# Nanobody substitutions against an OmpR family regulator

The target is a DNA-binding response regulator of the OmpR family, from Actinomycetes.

Target sequence: MTQNDAPRTAVVIEDDADIRFLLEATLAQAGFAVHSAGTGVEGVELVRVNQPLVTTLDISLPDIDGFEVARRLRTFSSTYLVMLTGRAEEIDTLLGLDAGADDYVTKPFRPRELRARIEAMLRRPRTLATPASTSPALAASSSSAPEAGQSPPSPVQAPNRVLTHRGLRLDVDARTVELDGSPIRLTRSEFDLLAALLASPNRVVSKNELVRRLWGEDYSTGVEVADADRRTVEVHLANLRRKLGEDASSPRFIETVRGVGYRLTPAR

Starting nanobody, numbered sequentially along the chain: EVQLVESGGGLVQPGRSLTLSCAASGFLITDNILGWYRQAPGKQRELVAAILYSKPKYADSVKGRFTISRDNAKNSIYLQMNSLRPEDTALYYCAAKDSESDEPYWGQGTQVTVSS

The two are predicted to dock like this:
Amino acid sequence: MTQNDAPRTAVVIEDDADIRFLLEATLAQAGFAVHSAGTGVEGVELVRVNQPLVTTLDISLPDIDGFEVARRLRTFSSTYLVMLTGRAEEIDTLLGLDAGADDYVTKPFRPRELRARIEAMLRRPRTLATPASTSPALAASSSSAPEAGQSPPSPVQAPNRVLTHRGLRLDVDARTVELDGSPIRLTRSEFDLLAALLASPNRVVSKNELVRRLWGEDYSTGVEVADADRRTVEVHLANLRRKLGEDASSPRFIETVRGVGYRLTPAR
Amino acid sequence: EVQLVESGGGLVQPGRSLTLSCAASGFLITDNILGWYRQAPGKQRELVAAILYSKPKYADSVKGRFTISRDNAKNSIYLQMNSLRPEDTALYYCAAKDSESDEPYWGQGTQVTVSS
Repeated sequence: MTQNDAPRTAVVIEDDADIRFLLEATLAQAGFAVHSAGTGVEGVELVRVNQPLVTTLDISLPDIDGFEVARRLRTFSSTYLVMLTGRAEEIDTLLGLDAGADDYVTKPFRPRELRARIEAMLRRPRTLATPASTSPALAASSSSAPEAGQSPPSPVQAPNRVLTHRGLRLDVDARTVELDGSPIRLTRSEFDLLAALLASPNRVVSKNELVRRLWGEDYSTGVEVADADRRTVEVHLANLRRKLGEDASSPRFIETVRGVGYRLTPAR
Repeated sequence: EVQLVESGGGLVQPGRSLTLSCAASGFLITDNILGWYRQAPGKQRELVAAILYSKPKYADSVKGRFTISRDNAKNSIYLQMNSLRPEDTALYYCAAKDSESDEPYWGQGTQVTVSS
């Protein structure tokens, strides 16, 4: 089944033939043209050649470990990177390594749920303005063109949406983040979580709500948020706070509300 | 209750064709790995073909001769066996495996005998 948009390519880096078959079938069902490799070195080359939208990467590979593969991939690719691990507690180890992955999934996994996560990540990031039906561009933009006289033949683009907090500046459309004027590189998941917090000033955002923001509303219908999903959010937020230079004893941007979730610190 | 019921086996001459069917009940085949295995006398059970969604895979010994397919509406999978050889003689089993479970479900098997 092909998507009705441009061709979508995925890469699977997995040495276990049964898991590789499972991943290939799952991604093909989601509409991807799938290429797979049984080794890390082959996998890196497949990502270079095919420039996939999505890459799945097993931590345990016969030639080089998956963390080294991830680091190599990030020198040239912004692929949506999902790392697969055999044990949920390995996620805490992944936190300390900052390999640049967007998501971490424990094996075994359900094909339907993996497909739904990937499909959600391919959609545009949701913002809090989406439920209001009001264009964020109207709220964030003063005007598309001063008089300047010259009207280019190019189509008019929507105005940018920028969220700010205590020196942090996030541009939703450009998907860029600056801290005190200096750019900061975030993974897609870290960016989406930060955007969700910045769009929710003056309230606590629960871990469950953050999980739903990463996967979209269609993922959450009838399905409880799992402990593993909440741990994934915790890992992403810890990495995000480290990249923002947060002081755990005196947070500048993000407070943990123990037992509830996260919120922005007060604006100054 | 989970059940897999095979049918379509029999005695057939070399070079001829046969279609095996496996009807599943008690679960939907959509997200399960479904497959055909076979066991010849004195040999270990081996994978013949498997399918998940529309993606098949085949043992090397049957590539190009056998085709696995599925029909979600009938909750069934099939194995079309062409150009049959005497070495294809075996008891053929349908199997289903939930990707989250180590516990495969097996059918009772259907005998295929290829003999002149």

All structures and binding effects here are computed predictions, not experimental measurements.

## Design 1

What is your best estimate of how the nanobody substitutions Tyr53 to Leu and Ser99 to Lys affect binding?

They weaken it, by this estimate. Position 53 lies in the binding loop CDR2, and 99 in CDR3. Neither this variant nor the starting nanobody is placed reliably on the target, so contacts cannot explain the difference. The start remains the parent sequence, on which the next design is built.

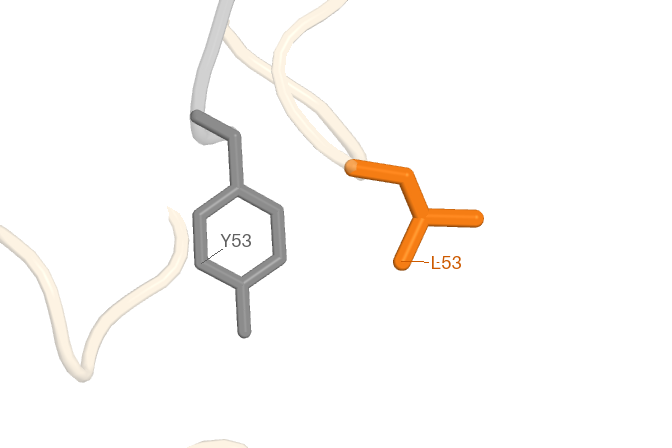
Tyr53 to Leu, with the old binder overlaid on the new pose: old side chain gray, new orange, and target residues, elsewhere blue, too distant to draw. Each close-up shows one of several predicted models, with close polar atoms joined by dashes; the text follows the consensus of the predictions, so the two can differ.

## Design 2

I'm worried Thr30 to Asp and Ser101 to Glu might wreck binding. Should I be?

No, they are predicted to enhance it. The nanobody now settles into a defined position, although neither Asp30 in CDR1 nor Glu101 in CDR3 touches the target consistently. Added negative charge may suit the site's arginines, but neither substitution can be credited alone. Both enter the parent sequence.

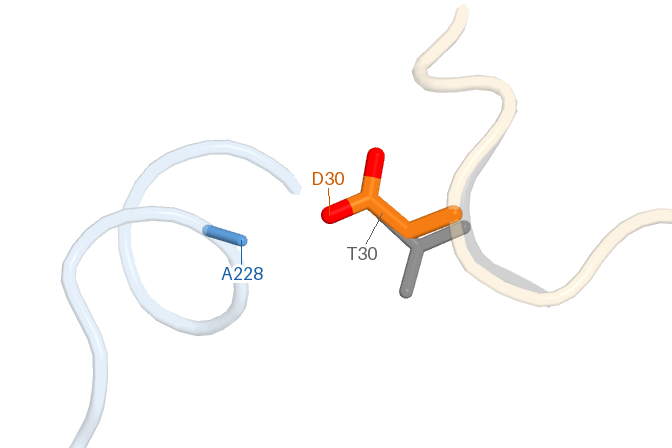
Thr30 to Asp near target Ala228, with the old binder overlaid on the new pose.

## Design 3

If we swap in Ile33 to Ser and Tyr53 to Phe, does the binder hold on any differently?

Yes, its predicted hold is far weaker, with no dependable placement. In the parent sequence, Ile33 in CDR1 grazes target Phe21 and Leu22. Tyr53 rests against target Ala25, Thr26, Gln29, Pro111 and Arg115, and hydrogen bonds to that arginine. Phenylalanine lacks tyrosine's hydroxyl and serine offers little hydrophobic surface, so either could contribute. Neither is kept.

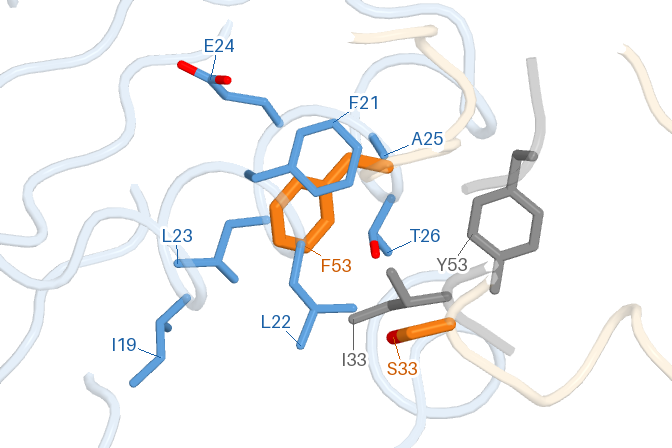
Ile33 to Ser and Tyr53 to Phe, overlaid on the parent pose near target Phe21, Leu22, Ala25 and Thr26.

## Design 4

How would binding shift if the binder took on Leu52 to Lys and Tyr53 to Trp?

It is predicted to weaken greatly. Leu52 in CDR2 covers a hydrophobic helix face formed by target Phe21, Leu22 and Ala25. Lysine would bring a charge onto that patch, while tryptophan might crowd its neighbors. The variant has no reliable pose to confirm either idea, and the parent sequence stands.

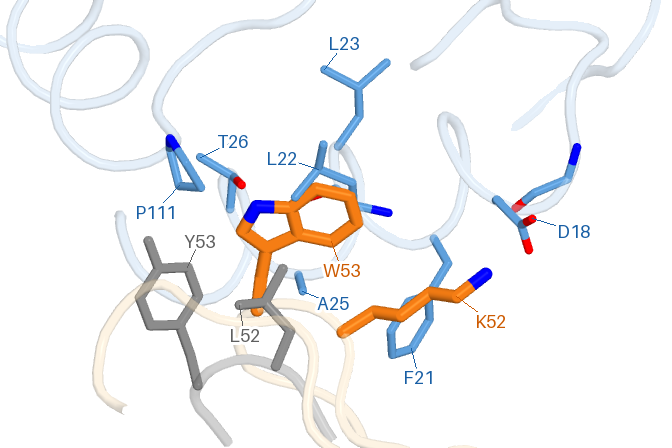
Leu52 to Lys and Tyr53 to Trp, overlaid on the parent pose near target Phe21, Leu22, Ala25 and Pro111.

## Design 5

Is Leu28 to Thr likely to strengthen binding?

No, it is predicted to be about neutral. Neither side chain makes lasting target contact from this CDR1 position, which may explain why a smaller, more polar residue is tolerated. Leu28 stays.

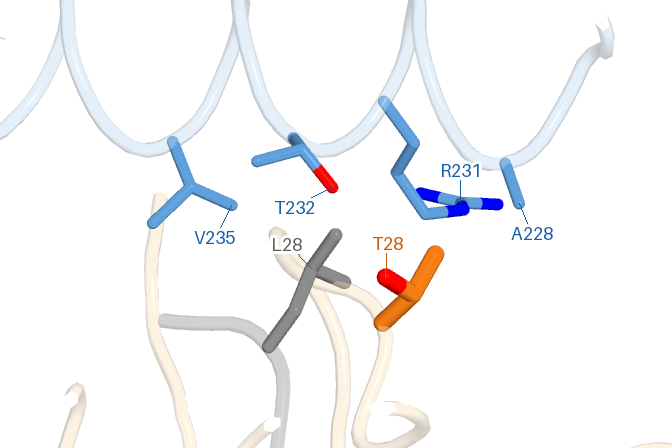
Leu28 to Thr, with target Ala228, Arg231, Thr232 and Val235.

## Design 6

Is it true, as my colleague thinks, that Phe27 to Trp with Asp31 to Gln binds more poorly than the parent sequence?

Yes, far more poorly in the prediction, and the binding position becomes uncertain. Of these CDR1 residues, Phe27 has no consistent target contact, whereas Asp31 forms a salt bridge with target Arg115. Neutral glutamine cannot supply that charge pairing, a plausible cause, though Trp27 could also disturb the loop. Both substitutions are dropped.

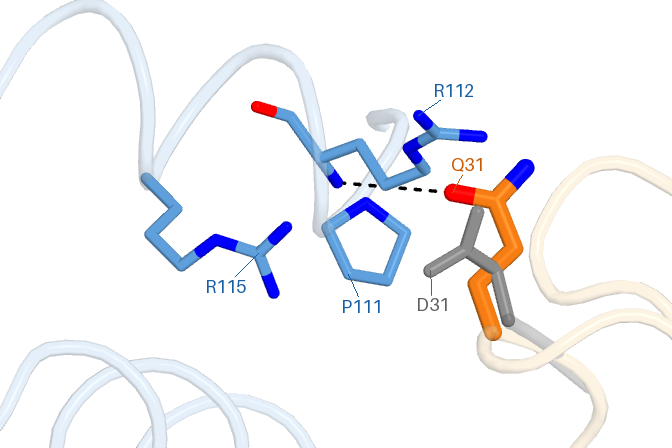
Asp31 to Gln, with target Pro111, Arg112 and Arg115.

## Design 7

Could you estimate whether Tyr53 to His with Lys55 to Val strengthens, weakens or preserves binding?

It weakens binding sharply, by this estimate, leaving no trustworthy pose. Lys55 in CDR2 lies along target Phe21, Glu24 and Ala25, forming a salt bridge with Glu24. Valine has neither the reach nor the charge, and histidine may fall short of Tyr53's hydrogen-bond partner, target Arg115. The parent sequence is unchanged.

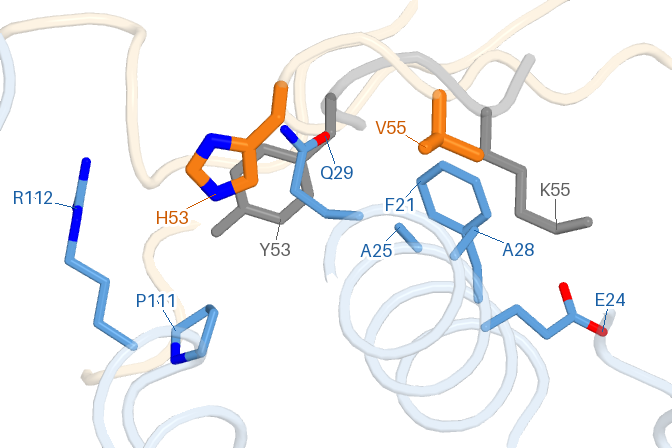
Tyr53 to His and Lys55 to Val, with target Phe21, Glu24, Ala25 and Gln29.

## Design 8

Should I worry that Tyr53 to Phe alone might spoil binding?

Yes, binding is predicted to worsen. Removing only the hydroxyl leaves the nanobody without a clear placement, suggesting that the hydrogen bond to target Arg115 matters. The decline is smaller than in design 3, so Ser33 probably adds harm there. Tyr53 stays.

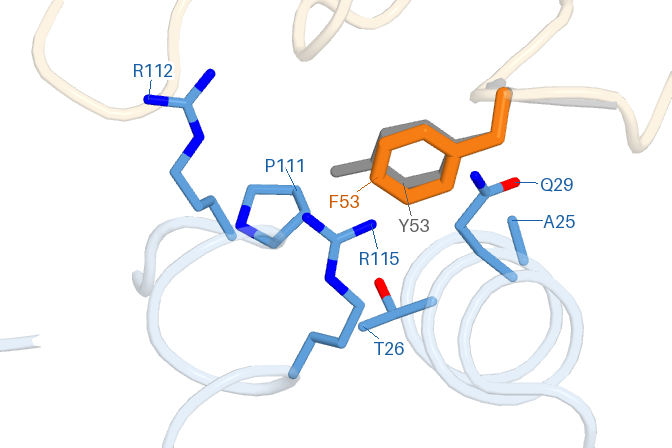
Tyr53 to Phe, with target Ala25, Thr26, Gln29, Pro111 and Arg115.

## Design 9

With Leu52 to Val and Tyr53 to Thr swapped in, does the binder's hold change?

Yes, it is predicted to lose much of its hold, along with its defined pose. Both replacements are shorter and branch near the backbone. They probably cannot fill the surface running from target Phe21 and Leu22 to Pro111 and Arg115. Neither is carried forward.

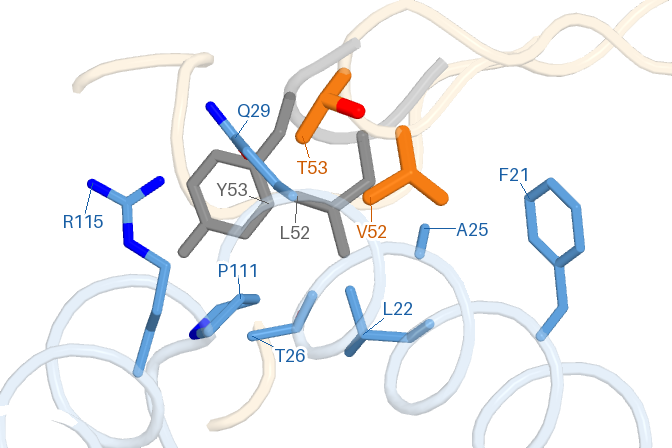
Leu52 to Val and Tyr53 to Thr, with target Phe21, Leu22, Pro111 and Arg115.

## Design 10

How would binding respond to Glu100 to Ala?

It would probably strengthen, the prediction says. Glu100 in CDR3 forms a salt bridge with target Arg110. Alanine gives that up but still touches the arginine, while binder Asp98 and Glu101 both gain salt bridges to it, with Asp98 also packing against it. Removing one of several clustered acids may let the others pair more favorably. Ala100 joins the parent sequence.

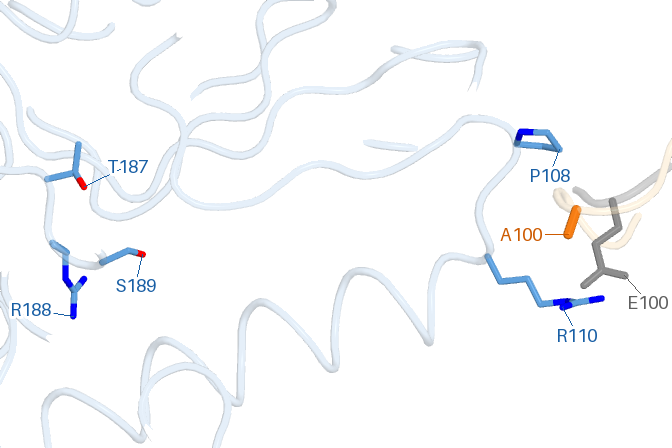
Glu100 to Ala, with target Pro108, Arg110 and Arg188.

## Design 11

Is Ile33 to Phe with Ile51 to Val likely to strengthen binding?

No, predicted binding is much weaker. Phe33 presses against target Phe21, while position 51 in CDR2 still only brushes it. Binder Leu52 and Glu101 gain contact with target Pro111 and Pro108, respectively. However, Ser99 leaves target Leu22, and target Arg110 loses both Ala100's packing and Glu101's salt bridge. The larger ring may displace CDR3, though its effect is not isolated. Both isoleucines stay.

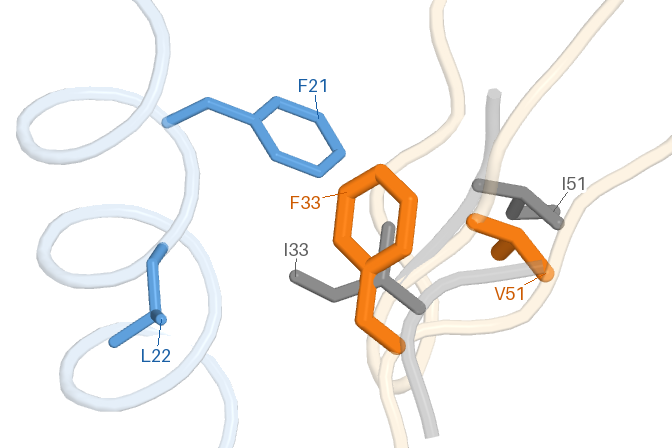
Ile33 to Phe and Ile51 to Val, with target Phe21 and Leu22.

## Design 12

My colleague thinks Lys55 to Arg with Ala100 to Ser binds less well than the parent sequence. Do you agree?

Yes, the prediction supports your colleague. Arg55 keeps the salt bridge to target Glu24 but loses contact with target Phe21. Ser100 leaves target Arg110 and only skims Pro108, and that arginine also loses Asp98's packing and Glu101's salt bridge from the binder. Preserving charge is apparently not enough, and neither substitution is kept.

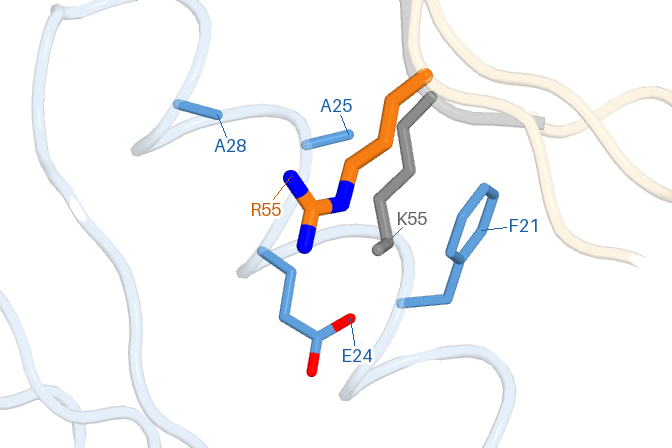
Lys55 to Arg, with target Phe21, Glu24, Ala25 and Ala28.

## Design 13

What is your estimate for binding with Leu52 to Phe and Tyr53 to Met?

Far weaker, by this estimate, with no settled pose. Phenylalanine may fit poorly in leucine's place against target Phe21, Leu22 and Ala25, and methionine lacks both tyrosine's ring and its hydroxyl for target Arg115. Hydrophobicity alone seems insufficient for this pair. The parent sequence stands.

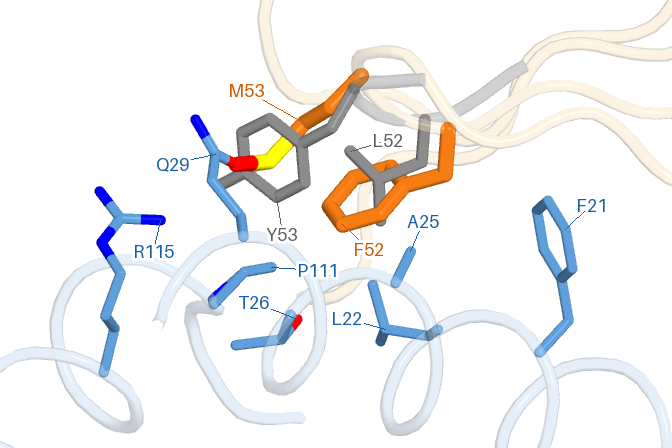
Leu52 to Phe and Tyr53 to Met, with target Phe21, Leu22, Ala25 and Arg115.

## Design 14

I'm worried about what Lys57 to Arg and Asp98 to Glu might do to binding. Should I be?

No, binding is expected to improve. Arg57 in CDR2 retains lysine's salt bridge to target Asp18 and its contact with Phe21, and adds a hydrogen bond to the backbone of target Ala17. Arginine's broader array of hydrogen-bond donors may suit this spot. Glu98 keeps the salt bridge to target Arg110 but not the packing.

Elsewhere, binder Ile33, Leu52 and Ala100 gain packing against target Leu22, Pro111 and Asp18, respectively. Ala100 leaves target Arg110, and Ser99 loses its contact with target Leu22 and its hydrogen bond to the target's Phe109 backbone. The substitutions' contributions cannot be separated, and both enter the parent sequence.

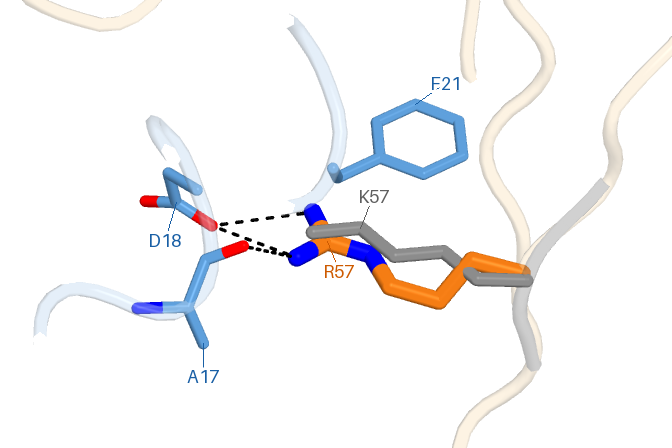
Lys57 to Arg near target Ala17, Asp18 and Phe21, with the old binder overlaid on the new pose.

## Design 15

If we introduce Ile33 to Leu and Arg57 to Leu, does the binder hold on differently?

Yes, its predicted hold loosens. Leu57 still meets target Phe21, but its nonpolar side chain cannot bond to Asp18 or the Ala17 backbone. Position 33 switches from target Leu22 to Phe21. The missing polar bonds are a likely cause, though the shifted packing may contribute. Neither substitution is retained.

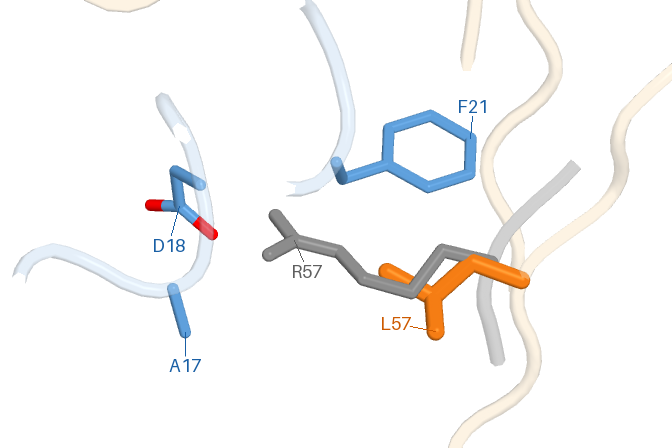
Arg57 to Leu, with target Ala17, Asp18 and Phe21.

## Design 16

How would binding shift with Tyr53 to Trp and Ser54 to Gly?

It would likely weaken, as modelled. Trp53 covers much the same surface as tyrosine and touches target Arg115, but loses the hydrogen bond, echoing design 8. Gly54, like serine, only grazes target Gln29, though it may make CDR2 more flexible. Binder Ile33 also loses its packing against target Leu22. The parent sequence stays.

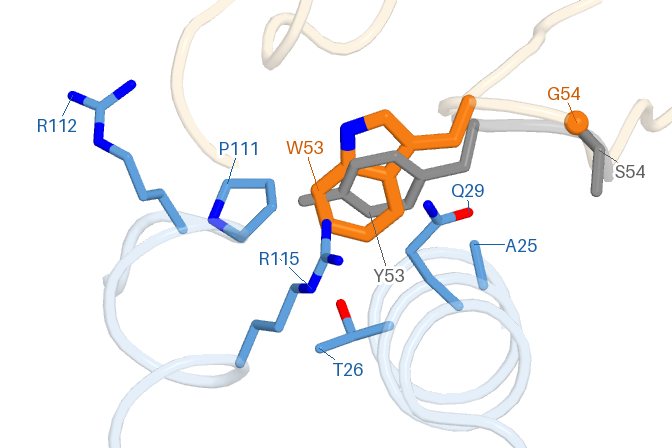
Tyr53 to Trp and Ser54 to Gly, with target Ala25, Thr26, Gln29, Pro111 and Arg115.

## What does this target want from a binder?

Design 14 ranks best, far above the start, with a confidently predicted interface. It carries Thr30 to Asp, Lys57 to Arg, Asp98 to Glu, Glu100 to Ala and Ser101 to Glu.

Final sequence: EVQLVESGGGLVQPGRSLTLSCAASGFLIDDNILGWYRQAPGKQRELVAAILYSKPRYADSVKGRFTISRDNAKNSIYLQMNSLRPEDTALYYCAAKESAEDEPYWGQGTQVTVSS

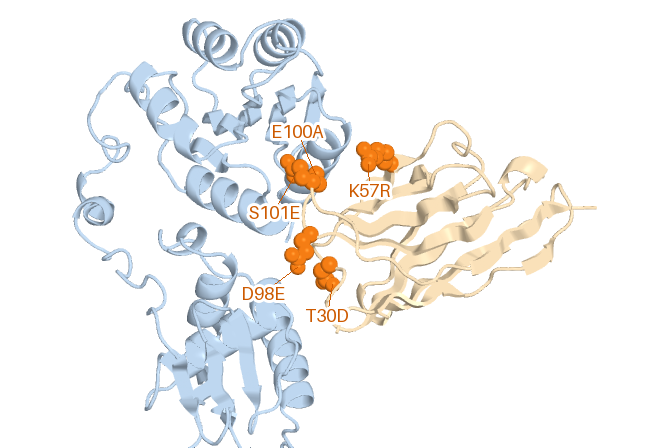
The final complex, with the target pale blue, the binder pale orange and side chains that differ from the start as orange spheres.

The predictions favor a closely fitted hydrophobic center, with binder Ile33, Ala50 and Leu52 together covering target Phe21 and Leu22. Beside it, they favor tyrosine at 53, providing a ring for packing and a hydroxyl for target Arg115.

Around that center, they favor complementary charges: Asp31 for target Arg112 and Arg115, Lys55 for target Glu24, Arg57 for target Asp18, and Glu98 for target Arg110. A small Ala100 fits against target Asp18 and Ile19, while Glu101 lies against target Ile19 and Pro108.

They disfavor replacing Tyr53, resizing or charging the hydrophobic center, and removing the charges at binder positions 31, 55 and 57, although most of this evidence comes from paired substitutions. As position 100 shows, giving up a salt bridge can still improve predicted binding, so each substitution should be judged together with its neighbors' contacts.